# Nanobody mutations against a Lacticaseibacillus glycosyltransferase

Target, a group 2 family glycosyltransferase (possibly one domain of it): MAETPLITVVVPTYNLGHYFDDSLASIQAQTYANYEVYLIDDASTDGTAKRVDAAASDERYHVIHFDTHRGVSVARNYGLDRAKGEFVTFVDGDDQLEPDFLSTIADGIAQGPADVITVGYNWGRWFESARAHGNGWQRVSKRAMFDAVRARGDAIGGYVWNKAFRVALLRENKIRYDESLALAEDLLFTTEAVVASDNFWFNPAVMYQKINRPGSTIHSATGEMRRTEQQVRRHMDELGRGL

Starting nanobody: EVQLLESGGGLVQAGDSLRLSCAASGRTSSIVAMGWFRQAPGKEREFVAAIYRISGVTYYADSVKGRFTISRDNAKNTVYLQMNSLKPEDTAIYYCAAIVEDDGEIHDENNPRIYWGQGTQVTVSS

Modelled complex:
């Protein structure tokens, strides 16, 4: 019998409106069954809290409501600290998963020693929707993984939502989201995970649909937020020395 | 800004092969991916193939998968489209395209700049 590792899915939510409904439906429609979900409502004020409660009927789903709005990193760390899965993935509550998202991750875990599994995504770029589908797994070297994480817009990228991370590796290396960062917290988290890891598997098959919703754009980001990202990227360069 | 220069088009017979090239110049370090579109007379421009600059991941339209191969030479900032087993239906103007992320801002990832070449004609006679 092939092993079916438990996968933890951490889903932060805050004021997502009806976008959460589609996101939840896509998680519930997974063809892979051995998963748990932490749905973390970060003190929503727009009815999202009630939408999250609708998931509570399935024993695999753990619904948490924060008393006050604490930010996406606090929510992700909350789920990470409680993860019982061999691997953890961080799914945004306004995005959508292909039905084989979790089964593809499990297939990647089975390829060999694995610390970080990466799958393909669609963000509305013209070629991503062209359905150039490969189910071919490839081993990625640590140097190549580090370079691709730094390369904004790349198929691998510095995103957490198209990746699954071995929980034991994160805990052994004390890797958590930096709750003080207003921007680039996911980039730093992913970079720290890559630097601590040796075994990377990538399948470019599109399994994650990034949803562009009105009001989620941060195009008016402050100069302070821009400087914060630059500092994070300089720190990433230091972490990558000697690779 | 990025400039794209295509070459390699021409007139061939069905079943033949042809190789297109596209050399990028200018702010090439800002390129995320390069690829090819084509436009046949009276039709909309359609996607053919693309390749990411760093990871090397490729995408193909269903109509060309298995016959066309996209590749890159990052030292020359050039991508190639090897077109095998050509059919009359492949007749089109082929345009090189490059996706560029302006200044690396996170919130602009879903609205990238696209640069286009001037196109090169491929004609496949029966």
């Amino acid at each position: 019998m092939a092993e079916t590792p438990l996968i933890t899915v951490v889903v932060p939510t805050y004021n997502l409106g009806h976008y959460f409904d589609d996101s939840l439906a896509s998680i519930q429609a997974q063809t892979y069954a051995n998963y748990e979900v932490y749905l973390i409502d970060d003190a929503s004020t727009d009815g999202t809290a009630k939408r999250v409660d609708a998931a509570a009927s399935d024993e695999r789903y753990h619904v948490i409501h924060f008393d006050t709005h604490r930010g996406v990193s606090v929510a992700r760390n909350y789920g990470l600290d409680r993860a019982k899965g061999e691997f953890v993935t961080f799914v945004d509550g306004d995005d959508q998963l292909e039905p084989d998202f979790l089964s593809t991750i499990a297939d990647g875990i089975a390829q060999g020693p694995a610390d970080v599994i990466t799958v393909g995504y669609n963000w509305g770029r013209w070629f991503e929707s062209a359905r150039a589908h490969g189910n071919g797994w490839q081993r990625v070297s640590k140097r190549a993984m580090f370079d691709a994480v730094r390369a904004r817009g790349d198929a691998i990228g510095g995103y957490v939502w198209n990746k699954a991370f071995r929980v034991a590796l994160l805990r052994e290396n004390k890797i958590r989201y930096d709750e003080s960062l207003a921007l680039a917290e996911d980039l730093l988290f992913t970079t720290e995970a890559v630097v601590a890891s040796d075994n990377f598997w990538f399948n470019p098959a599109v399994m994650y649909q990034k949803i562009n919703r009105p009001g989620s754009t941060i195009h008016s980001a402050t100069g302070e937020m821009r400087r914060t990202e630059q500092q994070v990227r300089r720190h990433m360069d230091e972490l990558g020395r000697g690779l | 800004e990025v400039q794209l220069l295509e070459s390699g088009g021409g007139l061939v017979q069905a079943g033949d092969s042809l190789r297109l090239s596209c050399a990028a110049s200018g702010r090439t370090s800002s390129i995320v991916a390069m690829g090819w579109f084509r436009q046949a007379p009276g039709k909309e421009r359609e996607f053919v193939a693309a390749i990411y600059r760093i990871s090397g991941v490729t995408y193909y339209a269903d109509s060309v998968k298995g016959r066309f191969t996209i590749s890159r030479d990052n030292a020359k900032n050039t991508v190639y489209l090897q077109m095998n087993s050509l059919k009359p239906e492949d007749t089109a103007i082929y345009y090189c395209a490059a996706i560029v992320e302006d200044d690396g801002e996170i919130h602009d990832e879903n609205n990238p700049r696209i640069y286009w070449g001037q196109g090169t004609q491929v004609t496949v006679s029966s």

The site consisted mostly of target loops, including R125–N135 and A151–A155. It offered aromatic surface at W126 and F127 and charges at R125, R131 and D154, with helical D147 and strand residue F202 also contributing.

All structures and binding effects here were computed with a model, not measured. Each trial was compared with the reference, the best design up to that point. Numbering is sequential along each chain.

## Trial 1: I99L

I99L in CDR3 was predicted to improve binding and became the reference. Isoleucine had packed against target R125, W126 and F127, whereas leucine kept only W126. Elsewhere, binder A33 lost target F127, but binder F47 reached target A132, and binder Y59 gained packing and a backbone hydrogen bond at target P204. Moving the side chain's branch point may have let these other residues settle better.

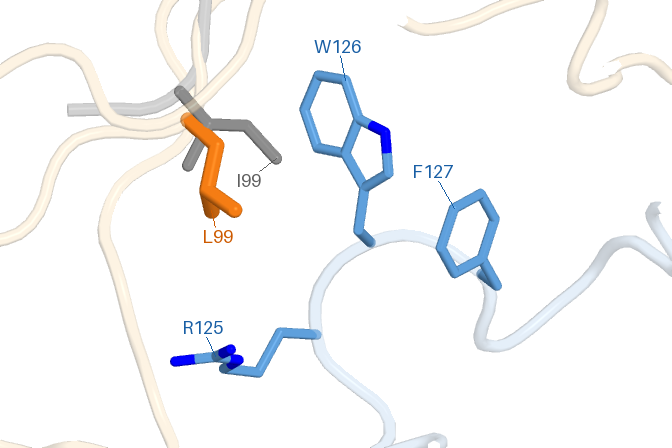
I99L beside target R125, W126 and F127, with the old side chain gray, the new one orange and target residues blue. Each close-up shows one of several predicted models, with close polar atoms joined by dashes; the text follows the consensus of the predictions, so the two can differ.

## Trial 2: I54S and G104A

I54S in CDR2 with G104A in CDR3 was expected to hurt and was dropped. Isoleucine had rested on target D147 and A151, which the small, polar serine only grazed. Position 104 made marginal contact before and after. Lost nonpolar packing at 54 was a plausible cause, though not an isolated one.

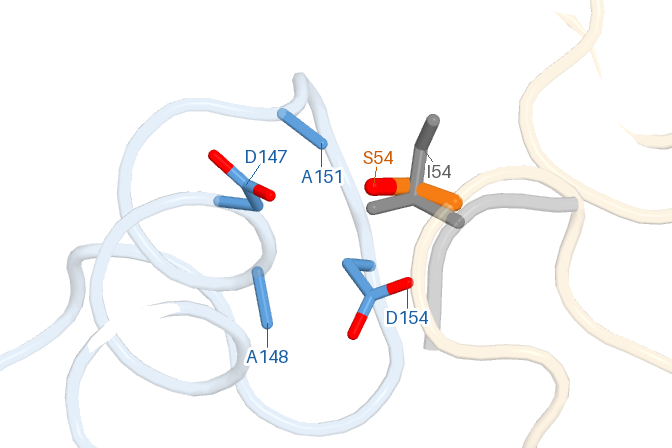
I54S near target D147, A148, A151 and D154.

## Trial 3: I54M and L99N

I54M with L99N was inferior by the score, so the reference stayed. Methionine held target A151 but lost D147. Asparagine still lay against target W126, although an amide is generally a poorer partner than leucine for an aromatic face. The pose shifted, and either mutation could have been responsible.

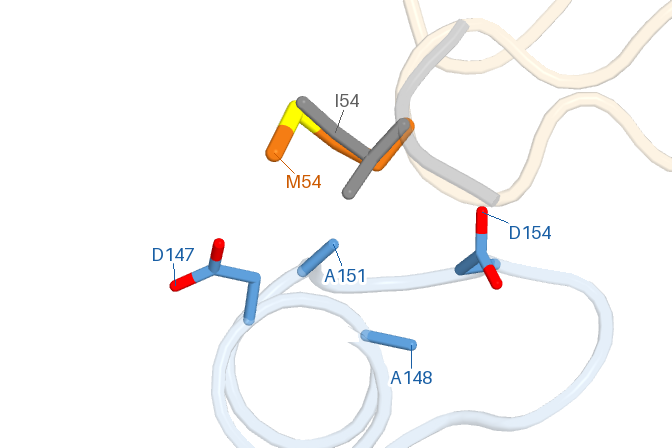
I54M with target D147, A148, A151 and D154.

## Trial 4: A33S and G104I

A33S in CDR1 with G104I gave a predicted gain, and both were carried forward. Serine preserved alanine's packing on target W126 and added a hydrogen bond to it. Isoleucine, like glycine, only brushed target R226. The new bond was the more evident explanation, but neither mutation was tested alone.

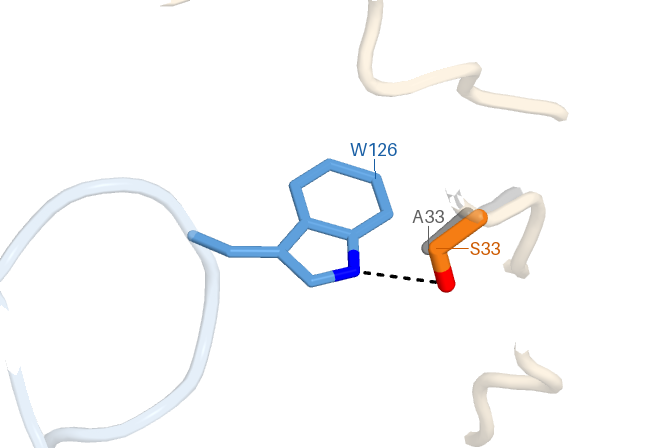
A33S next to target W126.

## Trial 5: Y52L and Y59L

Y52L with Y59L, both in CDR2, produced a large predicted loss and was discarded. Binder Y52 had packed against target D154 and A155, while Y59 had spanned target F127, A132 and P204 and hydrogen-bonded to the P204 backbone. The mutant could not be placed reliably, so its contacts were unknown. Leucine lacks tyrosine's reach, ring and hydroxyl, which probably mattered at one or both positions.

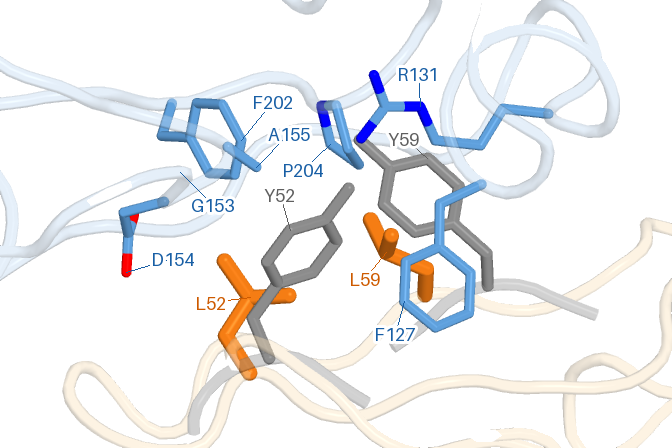
Y52L and Y59L among target residues including F127, D154, A155 and P204.

## Trial 6: I54V and H107L

I54V with H107L in CDR3 was computed to be favorable and became the reference. Valine, branched like isoleucine but shorter, retained target D147 and A151. Leucine made less contact with target I218 than histidine had. These contacts did not explain the gain.

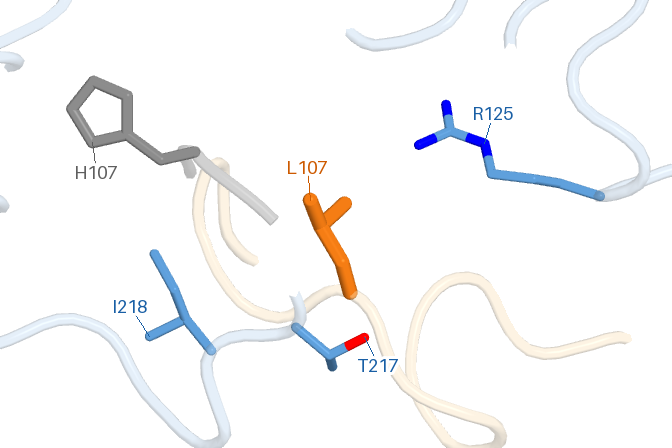
H107L near target R125, T217 and I218, with the old binder laid onto the new pose.

## Trial 7: Y59S and A98I

Y59S with A98I in CDR3 was predicted to impair binding and was not kept. Serine gave up the tyrosine's packing on target F127, A132 and P204 and its hydrogen bond, and binder D62 lost its salt bridge to target R131. Position 98 remained at the edge of target W126. As in trial 5, the result suggested that 59 needed a side chain able to span this surface.

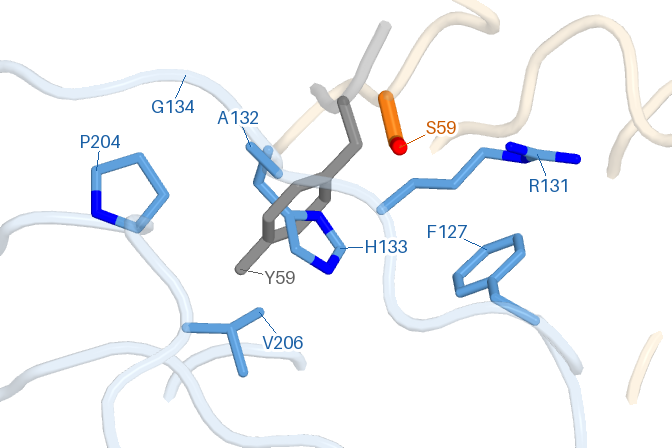
Y59S among target residues including F127, R131, A132 and P204.

## Trial 8: A50Y and I104V

A50Y in CDR2 with I104V was computed to be unfavorable, leaving the reference in place. Alanine had sat against target F127, while tyrosine instead packed and hydrogen-bonded with W126. Binder S33 lost its hold on W126, and binder Y59 lost F127. Position 104 stayed peripheral, so crowding by the new ring seemed the likelier cause.

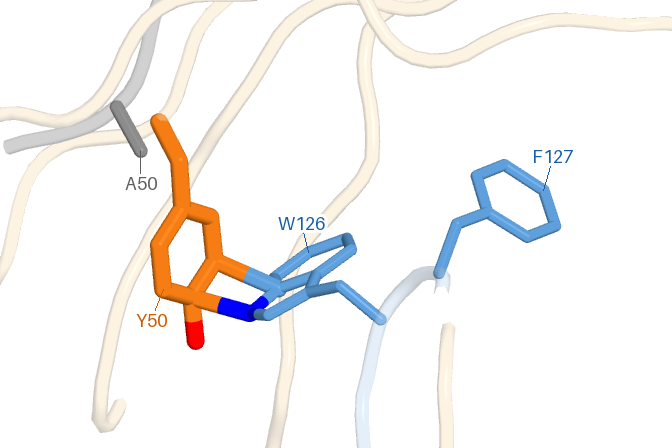
A50Y beside target W126 and F127.

## Trial 9: D108G and E109G

D108G with E109G in CDR3 was about neutral by the score and was not adopted. Neither acidic residue had held a steady target contact, and the glycines only skimmed the area around target W123. Binder D62 lost its salt bridge to target R131 with no clear net cost. The two removed charges appeared dispensable.

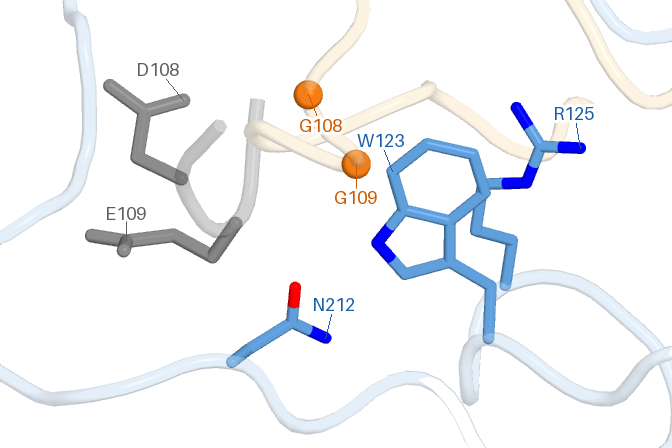
D108G and E109G near target W123, R125 and N212, with the old binder laid onto the new pose.

## Trial 10: E109G and I114L

E109G with I114L in CDR3 left predicted binding essentially unchanged, and the reference stood. Glycine again made only faint contact with target W123. Leucine packed on target W126 as isoleucine had, suggesting that either hydrophobic shape suited 114.

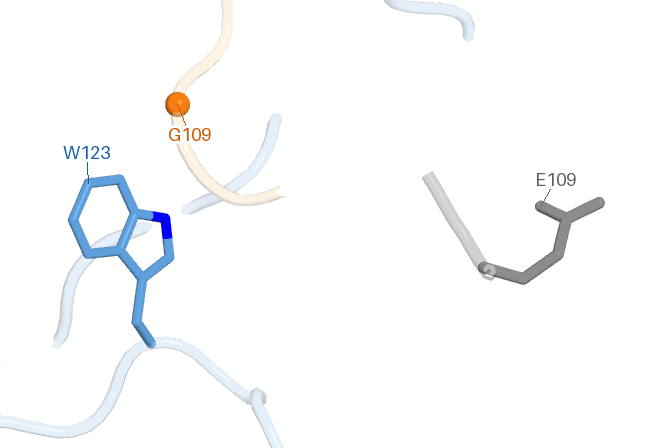
E109G by target W123, with the old binder laid onto the new pose.

## Trial 11: S55R

S55R in CDR2 was expected to hurt badly and was set aside. Serine had hydrogen-bonded to target D154 through both backbone and side chain. Arginine replaced these bonds with packing and a salt bridge, but the pose shifted. Binder V54 moved off target D147 toward G153 and D154, binder V57 left target F202, and binder E101 lost its salt bridge to target R125. Complementary charge apparently could not compensate for excess bulk.

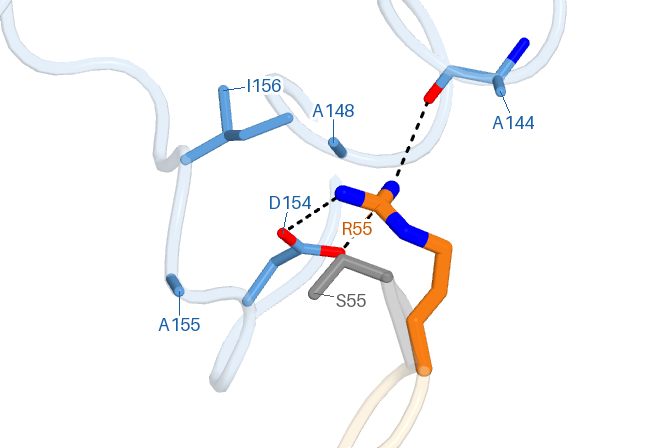
S55R among target A144, A148, D154, A155 and I156.

## Trial 12: V54N and T58N

V54N with T58N, both in CDR2, was far inferior by the score and was dropped. Asparagine at 54 lost valine's packing on target D147 and A151, while 58 had little contact in either form. Binder S55 also lost its hydrogen bonds to target D154, and binder A50 left target F127. A branched, nonpolar residue at 54 may have helped position this loop, though T58N could have contributed to the loss.

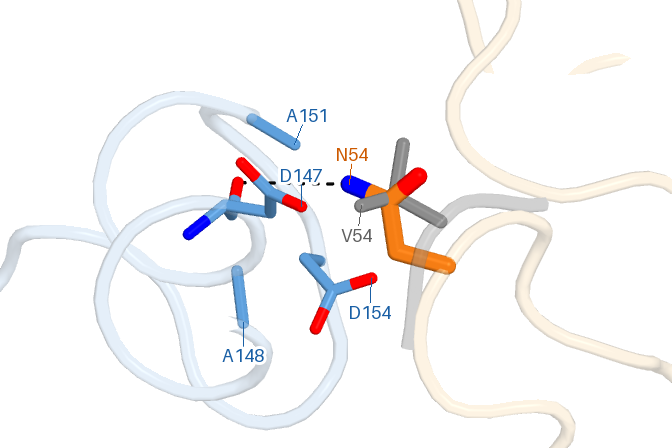
V54N near target D147, A148, A151 and D154.

## Trial 13: A50P and I114T

A50P with I114T was predicted to impair binding severely and was not retained. Proline still touched target F127, and threonine kept the packing on target W126 while adding a hydrogen bond. However, the pose shifted, separating binder S33 from W126 and binder Y59 from F127, as in trial 8. Proline may have distorted the backbone, or threonine may have been too polar for this aromatic patch.

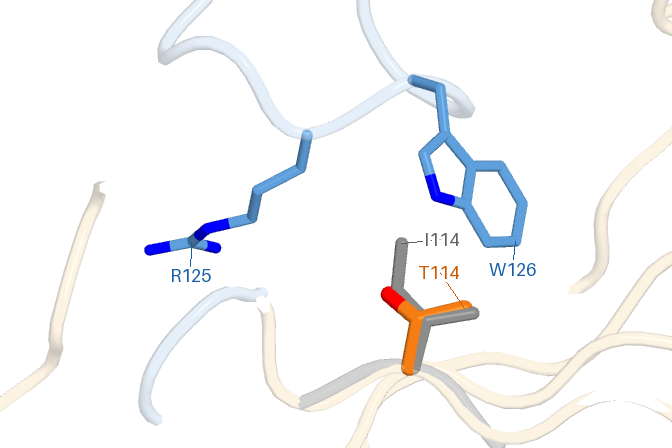
I114T beside target R125 and W126.

## Trial 14: I106T and L107S

I106T with L107S in CDR3 made no clear difference to predicted binding, so the reference stayed. Both original side chains had only grazed target I218. Threonine lay loosely near target H219 and A221, and serine packed against T217. This edge of the interface seemed tolerant of polar residues.

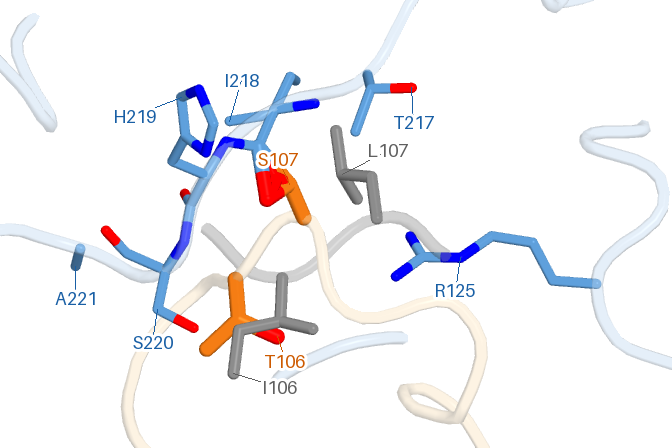
I106T and L107S near target residues including T217, I218, H219 and A221.

## Final design

The best design came from trial 6 and carried A33S, I54V, I99L, G104I and H107L. It was far superior to the start by the score, with a confidently predicted interface.

Final nanobody: EVQLLESGGGLVQAGDSLRLSCAASGRTSSIVSMGWFRQAPGKEREFVAAIYRVSGVTYYADSVKGRFTISRDNAKNTVYLQMNSLKPEDTAIYYCAALVEDDIEILDENNPRIYWGQGTQVTVSS

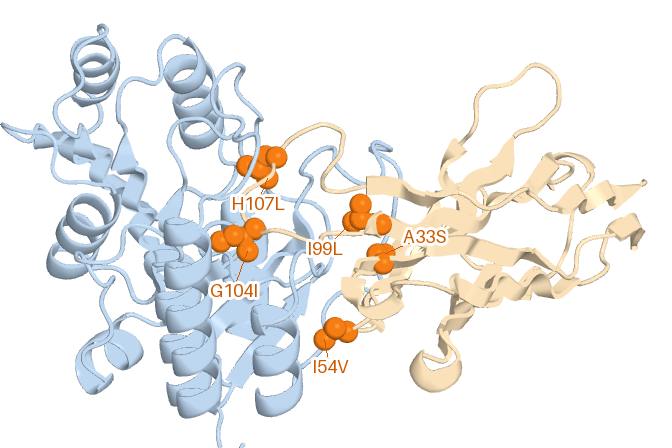
The final complex, with the target pale blue, the binder pale orange and side chains that differ from the start as orange spheres.

## What the target favored

The predictions favored a mostly nonpolar enclosure for target W126, formed by binder F37, A97, L99 and isoleucine or leucine at 114, with S33 supplying a hydrogen bond. Against target F127, they favored a small A50 alongside aromatic F47 and Y59.

Around target D147–A155, the preferred arrangement was tyrosine at binder 52, valine or isoleucine at 54, and a compact hydrogen-bonding serine at 55. Binder E101 and D62 paired with target R125 and R131, though neither was mutated. Binder positions 106–109 appeared permissive.

The predictions argued most directly against arginine at 55. Paired mutations also cautioned against polar residues at 54 or 99, tyrosine or proline at 50, and shortening the CDR2 tyrosines. A new hydrogen bond or salt bridge did not pay off when existing contacts were displaced along with it.